The target is a lysozyme inhibitor LprI-like N-terminal domain-containing protein from Oceanospirillales, possibly just one domain of it. Its site is a helical surface mixing acidic, basic and nonpolar side chains.

Target sequence: MTNCTNVALAEWDDELNRIYRELRLQLGEGARDSLLIAQRKWIEYKEAEIQNINAIYGSLDGTMYIPMRANAILTITKSRTLELKSYLALVSK

Starting nanobody (VHH): QVQLVESGGGLVQAGGSLRLSCAASGFIFSIDKMAWYRQAPGKEREWVAAIYSDDGSTKYADSVKGRFTISRDNAKNTVYLQMNSLKPEDTAVYYCYVQYASSYWGQGTQVTVSA

This is the structural model for those sequences.
Amino acid sequence: MTNCTNVALAEWDDELNRIYRELRLQLGEGARDSLLIAQRKWIEYKEAEIQNINAIYGSLDGTMYIPMRANAILTITKSRTLELKSYLALVSK
Amino acid sequence: QVQLVESGGGLVQAGGSLRLSCAASGFIFSIDKMAWYRQAPGKEREWVAAIYSDDGSTKYADSVKGRFTISRDNAKNTVYLQMNSLKPEDTAVYYCYVQYASSYWGQGTQVTVSA
């Protein structure tokens, strides 16, 4: 279960990089600067939230929490990727 | 997939020098930020130095300013940390950090500075 989630995380990271690059190419200068700032803040959030998730799940007993933790971490990147994908679709029309 | 390959750690006497390297591979994109962090036993991980690709600017933690120099080779997506005048308190695991749309950490390389 966790191996499938780790593979999925790597695939979502790759997609995030691709979407982010494409979005930057299509945006004008001001919007591109805003996106850079937002993405830097999102990375700060992601890193802090992973620490929070690790702390919460690290206090729990049982192996059932291993896939839940992995999915929580995956969802951070997946959600951001889908959000940027919607922006890319909007500006590409 | 993004991979970070660190090298250059080791054991050195106080006053000596080491040069750390970290090569980033697995994507074609320009990297926004490359950095080094370190974690001593029993302590929180702390930032050491950063270099930004947009203007080439560098920043240093006060504890290493004047002794450490961060640099990069853009063609190789490689970041370096030149560490001079090493002190025992510089003993730590040093981590490479790379940022584009997401962030990536190396597995760390041990630096040990003996008195």
């Amino acid at each position: 279960m966790t191996n499938c989630t780790n593979v999925a995380l790597a695939e979502w990271d790759d997609e995030l990089n691709r979407i982010y690059r494409e979005l930057r190419l299509q945006l004008g200068e001001g919007a591109r600067d805003s996106l850079l700032i937002a993405q830097r803040k999102w990375i700060e959030y992601k890193e802090a939230e992973i620490q929070n998730i690790n702390a919460i799940y690290g206090s729990l007993d049982g192996t059932m929490y291993i896939p839940m933790r992995a999915n929580a971490i995956l969802t951070i990147t997946k959600s951001r990727t889908l959000e940027l994908k919607s922006y890319l679709a909007l500006v590409s029309k | 997939q993004v991979q970070l390959v660190e090298s250059g750690g080791g054991l050195v006497q106080a006053g000596g020098s080491l040069r750390l390297s970290c090569a980033a591979s697995g994507f074609i994109f320009s990297i926004d930020k490359m950095a080094w962090y370190r974690q001593a036993p029993g302590k929180e991980r702390e930032w050491v130095a950063a270099i930004y690709s947009d203007d080439g600017s560098t920043k240093y933690a006060d504890s290493v300013k004047g002794r450490f120099t961060i640099s990069r080779d853009n063609a190789k997506n490689t970041v370096y940390l030149q560490m001079n005048s090493l002190k025992p308190e510089d003993t730590a695991v040093y981590y490479c950090y790379v940022q584009y749309a997401s962030s990536y950490w190396g597995q760390g390389t041990q630096v040990t500075v003996s008195a």

All structures and binding effects here were computed, not measured. Numbering runs sequentially along each chain, without an antibody scheme. Each trial put one mutation into the best binder so far, the incumbent, which changed only where stated.

## Trial 1: position 104

Tyrosine 104 to leucine replaced a CDR3 residue that hydrogen-bonded to target Asn17. It was predicted to be unfavorable for binding. Leucine lay against Asn17 but could not hydrogen-bond, a likely cost, though CDR1 contacts also shifted.

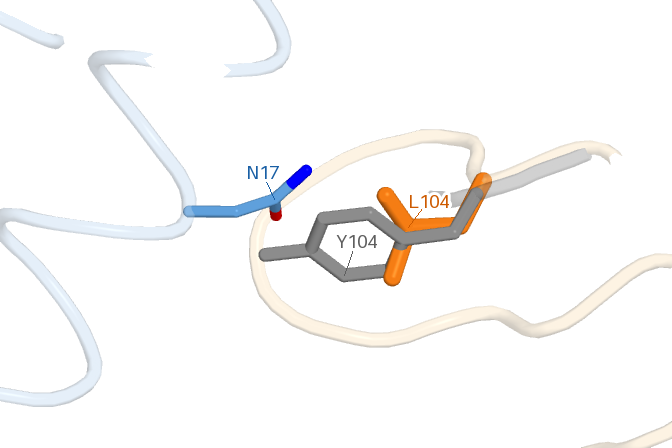
Tyrosine 104 to leucine by target Asn17, with the old binder overlaid on the new pose (old side chain gray, new orange, target blue). Throughout, dashed lines are the polar contacts of just the one model drawn; a bond that most other predictions lack is treated as absent in the text.

## Trial 2: position 100

Tyrosine 100 to arginine changed a CDR3 ring resting on target Asn17, Tyr20 and Arg21. The predicted result was a far poorer binder than the incumbent. No reliable pose emerged, perhaps because target Arg21 and Arg24 repelled the added positive charge.

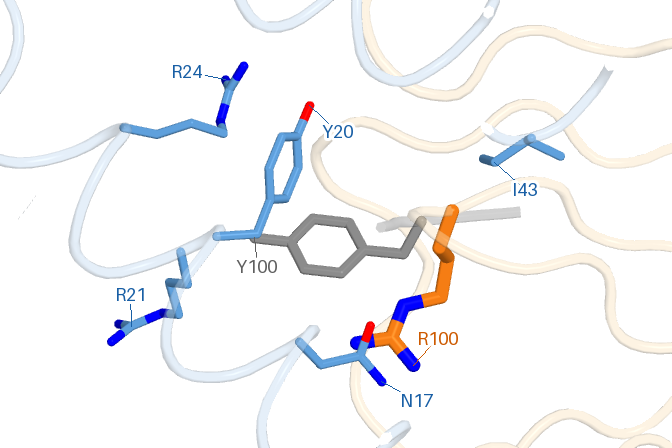
Tyrosine 100 to arginine, overlaid on the earlier pose, with target Asn17, Tyr20, Arg21 and Arg24.

## Trial 3: position 32

Aspartate 32 to serine altered CDR1 where it formed a salt bridge with target Arg40. Modelling placed it far below the incumbent. Serine only grazed Arg40, and binder Phe29 and Tyr100 lost some packing. The charge pair had probably anchored the loop.

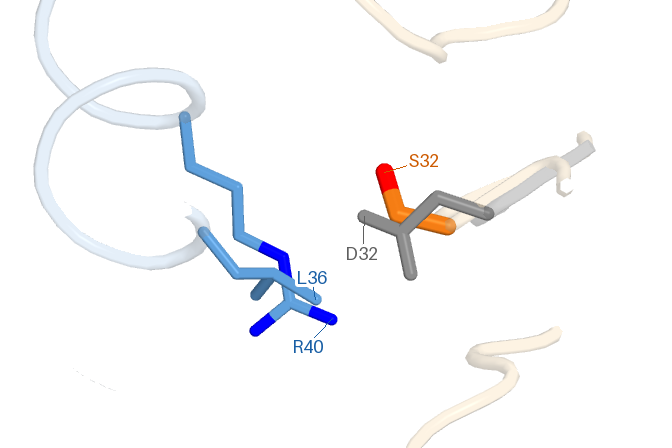
Aspartate 32 to serine beside target Leu36 and Arg40.

## Trial 4: position 101

Alanine 101 to leucine enlarged a CDR3 residue nestled against target Leu16, Asn17 and Tyr20, its backbone hydrogen-bonded to Gln39. This was computed to be strongly unfavorable. The binder had no convincing placement, suggesting that a space suited to a methyl group could not take leucine.

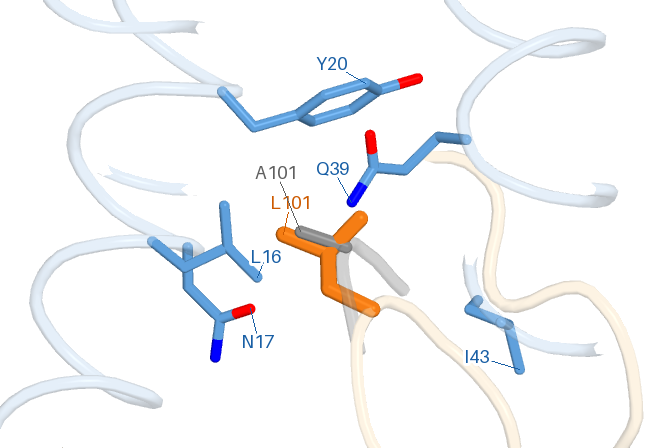
Alanine 101 to leucine among target Leu16, Asn17, Tyr20, Gln39 and Ile43.

## Trial 5: position 103

Serine 103 to arginine replaced a CDR3 hydroxyl, at a residue hydrogen-bonded to target Lys46 and Glu47. The variant was expected to bind far worse than the incumbent. Arginine lay along Ile43 and formed a salt bridge with Glu47, but serine's bonds vanished, as did binder Tyr97's bond to Glu47. One charge pair apparently could not replace that network.

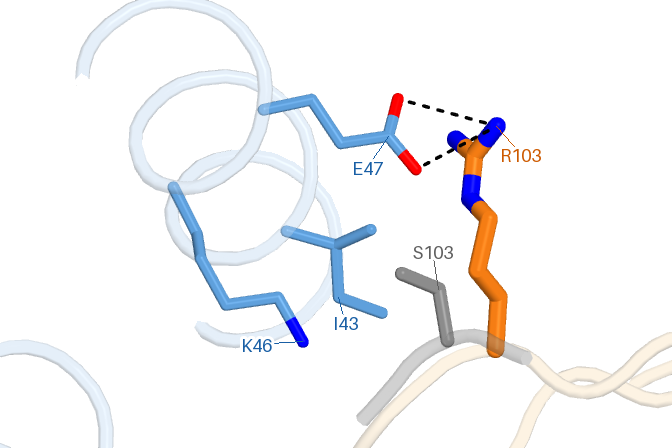
Serine 103 to arginine near target Ile43, Lys46 and Glu47.

## Trial 6: position 103

Serine 103 to glutamate put the opposite charge at the same link to target Lys46 and Glu47. The prediction placed it below the incumbent. Glutamate touched Ile43, lost the hydrogen bonds and brought negative charge close to Glu47. With both long, charged replacements losing, serine's compact hydroxyl seemed the better fit.

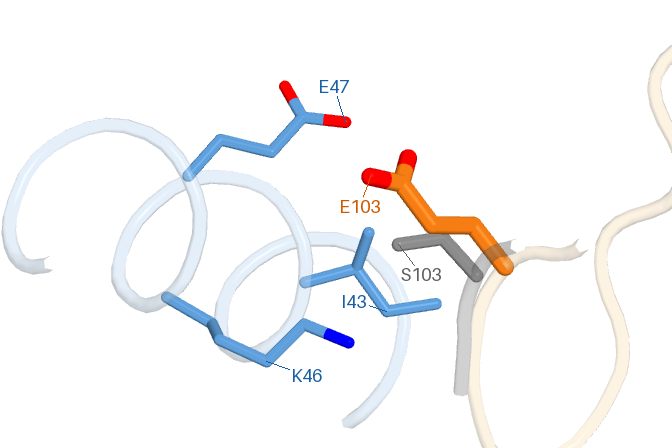
Serine 103 to glutamate near target Ile43, Lys46 and Glu47.

## Trial 7: position 100

Tyrosine 100 to phenylalanine removed the hydroxyl from the ring contacting target Asn17, Tyr20 and Arg21. It was predicted to be about neutral for binding. Phenylalanine kept the same neighbors, so the hydroxyl probably contributed little.

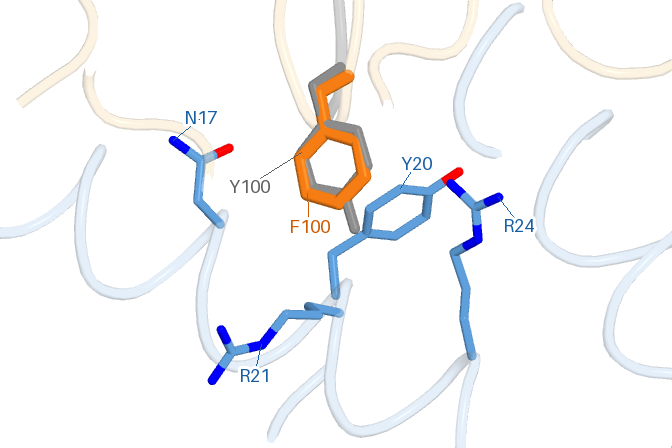
Tyrosine 100 to phenylalanine with target Asn17, Tyr20, Arg21 and Arg24.

## Trial 8: position 32

Aspartate 32 to asparagine swapped the acid paired with target Arg40 for an amide. This gave a much poorer predicted binder than the incumbent. Its pose could not be established. Since asparagine nearly matches aspartate's shape, the missing charge was the likely cause.

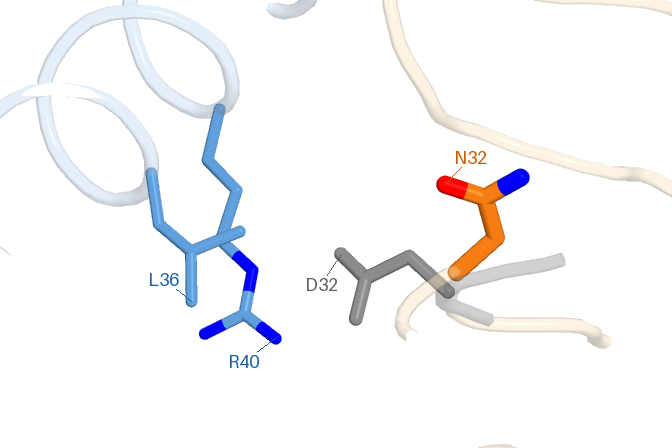
Aspartate 32 to asparagine, overlaid on the earlier pose, with target Leu36 and Arg40.

## Trial 9: position 102

Serine 102 to phenylalanine changed a CDR3 residue hydrogen-bonded to target Asp13 and Lys46. The calculation put it far below the incumbent. No dependable pose was found; the ring may have crowded this polar spot while offering neither partner a hydrogen bond.

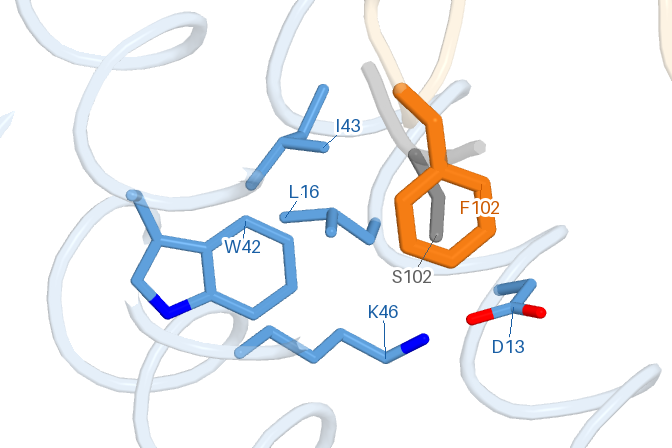
Serine 102 to phenylalanine among target Asp13, Leu16, Trp42, Ile43 and Lys46.

## Trial 10: position 97

Tyrosine 97 to lysine replaced a CDR3 residue that leaned on target Glu47 and hydrogen-bonded to it. It was predicted to be favorable for binding, and this variant became the incumbent. Lysine formed a salt bridge with Glu47, and binder Ala101 gained a backbone hydrogen bond to target Asn17. Unlike arginine at 103, it supplied positive charge without sacrificing that serine, which may explain the difference.

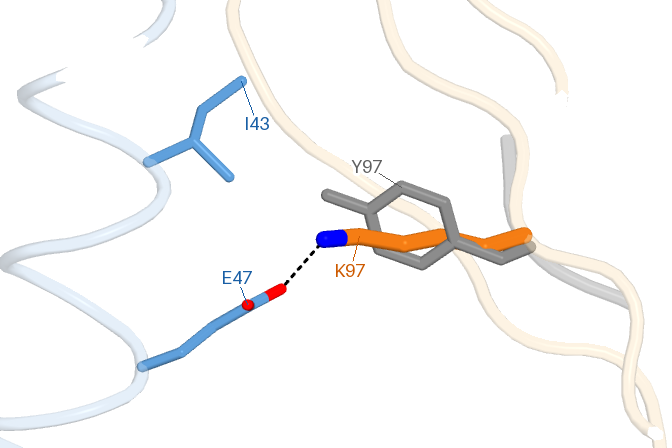
Tyrosine 97 to lysine beside target Ile43 and Glu47.

## Trial 11: position 32

Aspartate 32 to lysine reversed the charge of target Arg40's salt-bridge partner. The modelled binder was far poorer than the Lys97 incumbent. It lacked a trustworthy pose. Repulsion was plausible, but the neutral replacements suggested that losing the acid was damaging enough.

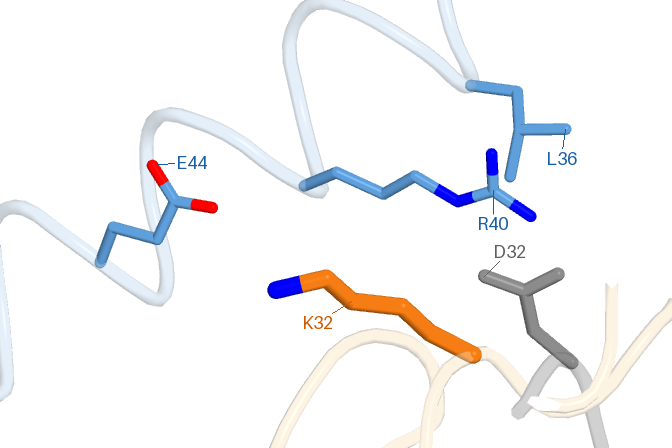
Aspartate 32 to lysine near target Leu36, Arg40 and Glu44.

## Trial 12: position 99

Glutamine 99 to arginine changed a CDR3 residue resting on target Ile43. Computation placed it far below the incumbent. Arginine still reached Ile43 but also pressed against target Arg40, probably setting up repulsion. In CDR2, binder Tyr52 and Asp54 lost their packing against target Arg40 and Leu36, respectively.

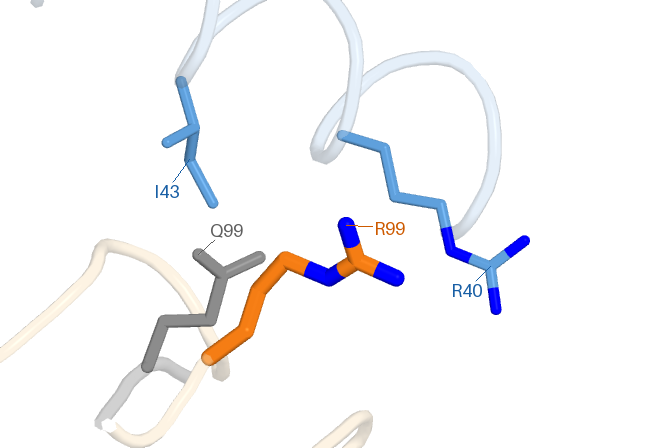
Glutamine 99 to arginine beside target Arg40 and Ile43.

## Trial 13: position 52

Tyrosine 52 to glycine removed a CDR2 ring lying against target Arg40. The predicted effect on binding was roughly neutral. Glycine made no lasting contact, and binder Asp54 lost its salt bridge with Arg40. Binder Lys33 came near that arginine, while binder Ser103 gained a hydrogen bond to target Lys46. These CDR2 contacts appeared dispensable, or were compensated.

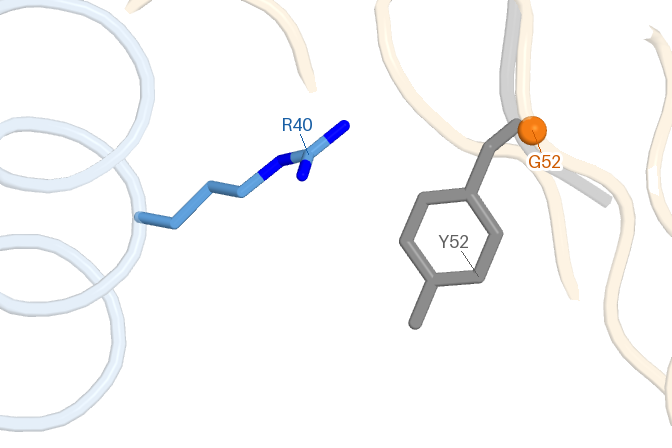
Tyrosine 52 to glycine beside target Arg40.

## Trial 14: position 100

Tyrosine 100 to glutamine exchanged the ring on target Asn17, Tyr20 and Arg21 for a flexible amide. It yielded a better predicted binder and became the incumbent, retaining Lys97. Glutamine hydrogen-bonded to Asn17, and binder Phe27 gained packing on target Asn17 and Arg18, although binder Asp54 lost its contacts. The position evidently needed no ring: an uncharged polar group could pair with Asn17 without arginine's likely repulsion.

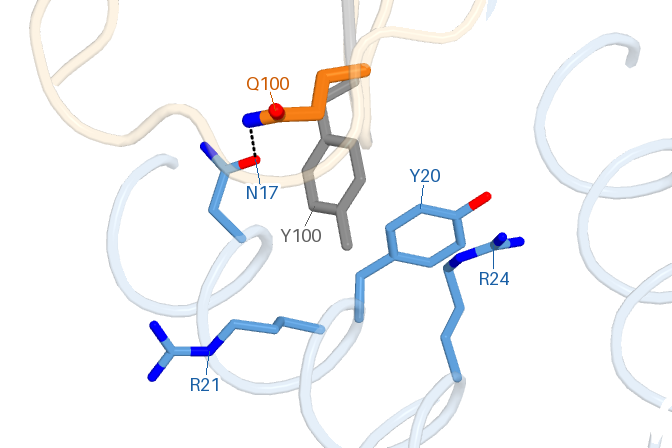
Tyrosine 100 to glutamine with target Asn17, Tyr20, Arg21 and Arg24.

## Trial 15: position 29

Phenylalanine 29 to proline replaced a CDR1 ring covering target Asn17, Tyr20 and Arg21. Modelling put it far below the Lys97/Gln100 incumbent. Proline made no persistent contact, and binder Phe27 lost Asn17 and Arg18. New polar contacts elsewhere did not compensate. Both the missing ring and proline's constrained backbone could have contributed.

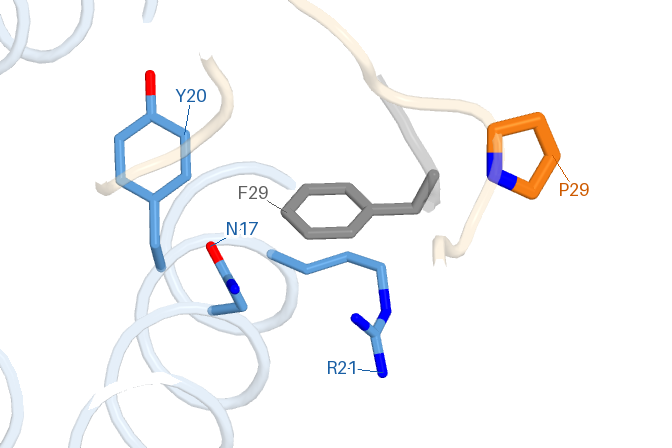
Phenylalanine 29 to proline near target Asn17, Tyr20 and Arg21.

## Trial 16: position 27

Phenylalanine 27 to methionine changed the CDR1 ring set against target Asn17, Arg18 and Arg21. It was computed to be unfavorable for binding. Methionine touched Asp14, Asn17 and Arg18 but no longer Arg21. A flat aromatic face probably suited the arginines better than a flexible chain.

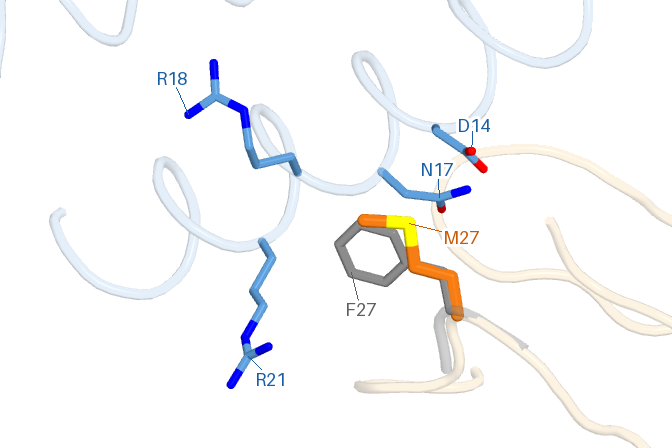
Phenylalanine 27 to methionine with target Asp14, Asn17, Arg18 and Arg21.

## Trial 17: position 54

Aspartate 54 to threonine altered a CDR2 residue that now had no steady target contact. The variant was expected to bind worse than the incumbent. Threonine just brushed target Leu36 and Arg40, and binder Ser103 lost a backbone hydrogen bond to target Lys46. These contacts did not clearly explain the result.

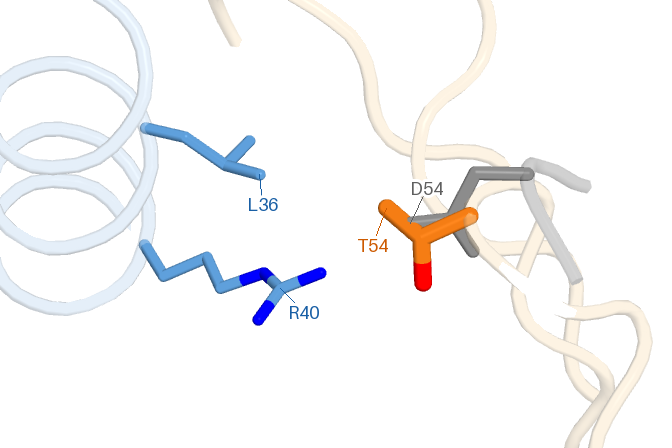
Aspartate 54 to threonine near target Leu36 and Arg40.

## The resulting design

The best design carried tyrosine 97 to lysine and tyrosine 100 to glutamine. It was predicted to bind far better than the start, with a confidently modelled interface.

Final sequence: QVQLVESGGGLVQAGGSLRLSCAASGFIFSIDKMAWYRQAPGKEREWVAAIYSDDGSTKYADSVKGRFTISRDNAKNTVYLQMNSLKPEDTAVYYCKVQQASSYWGQGTQVTVSA

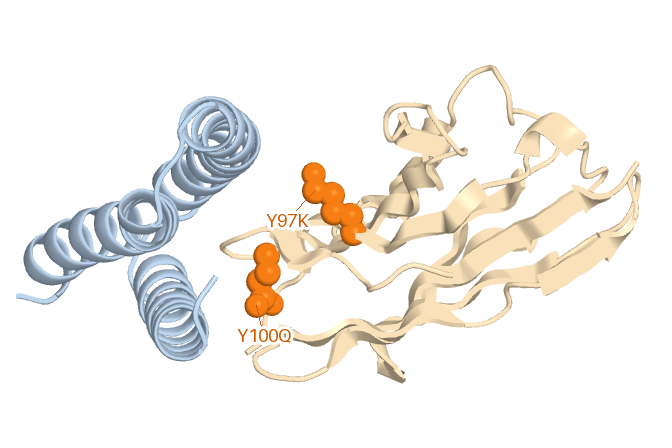
The whole final complex, with the target pale blue, the binder pale orange and the mutated side chains as orange spheres.

## What this target wants

The predictions favored two well-placed charges on the binder: aspartate at 32 for target Arg40, and lysine at 97 for target Glu47.

In CDR3 they favored small residues at 101 to 103: alanine against target Leu16, Asn17 and Tyr20, then two serines bonding to Lys46, the second also to Glu47. Uncharged side chains suited binder position 99, over target Ile43, and position 100, where glutamine did best. Binder Gln100 and Tyr104 both hydrogen-bonded to target Asn17.

In CDR1 they favored phenylalanines at 27 and 29, covering target Asn17, Arg18, Tyr20 and Arg21. Binder Tyr52 mattered little.

The predictions argued against losing the acid at 32, adding bulk at 101 to 103, removing the rings at 27, 29 or 104, and placing positive charge at 99 or 100, near the target's arginines.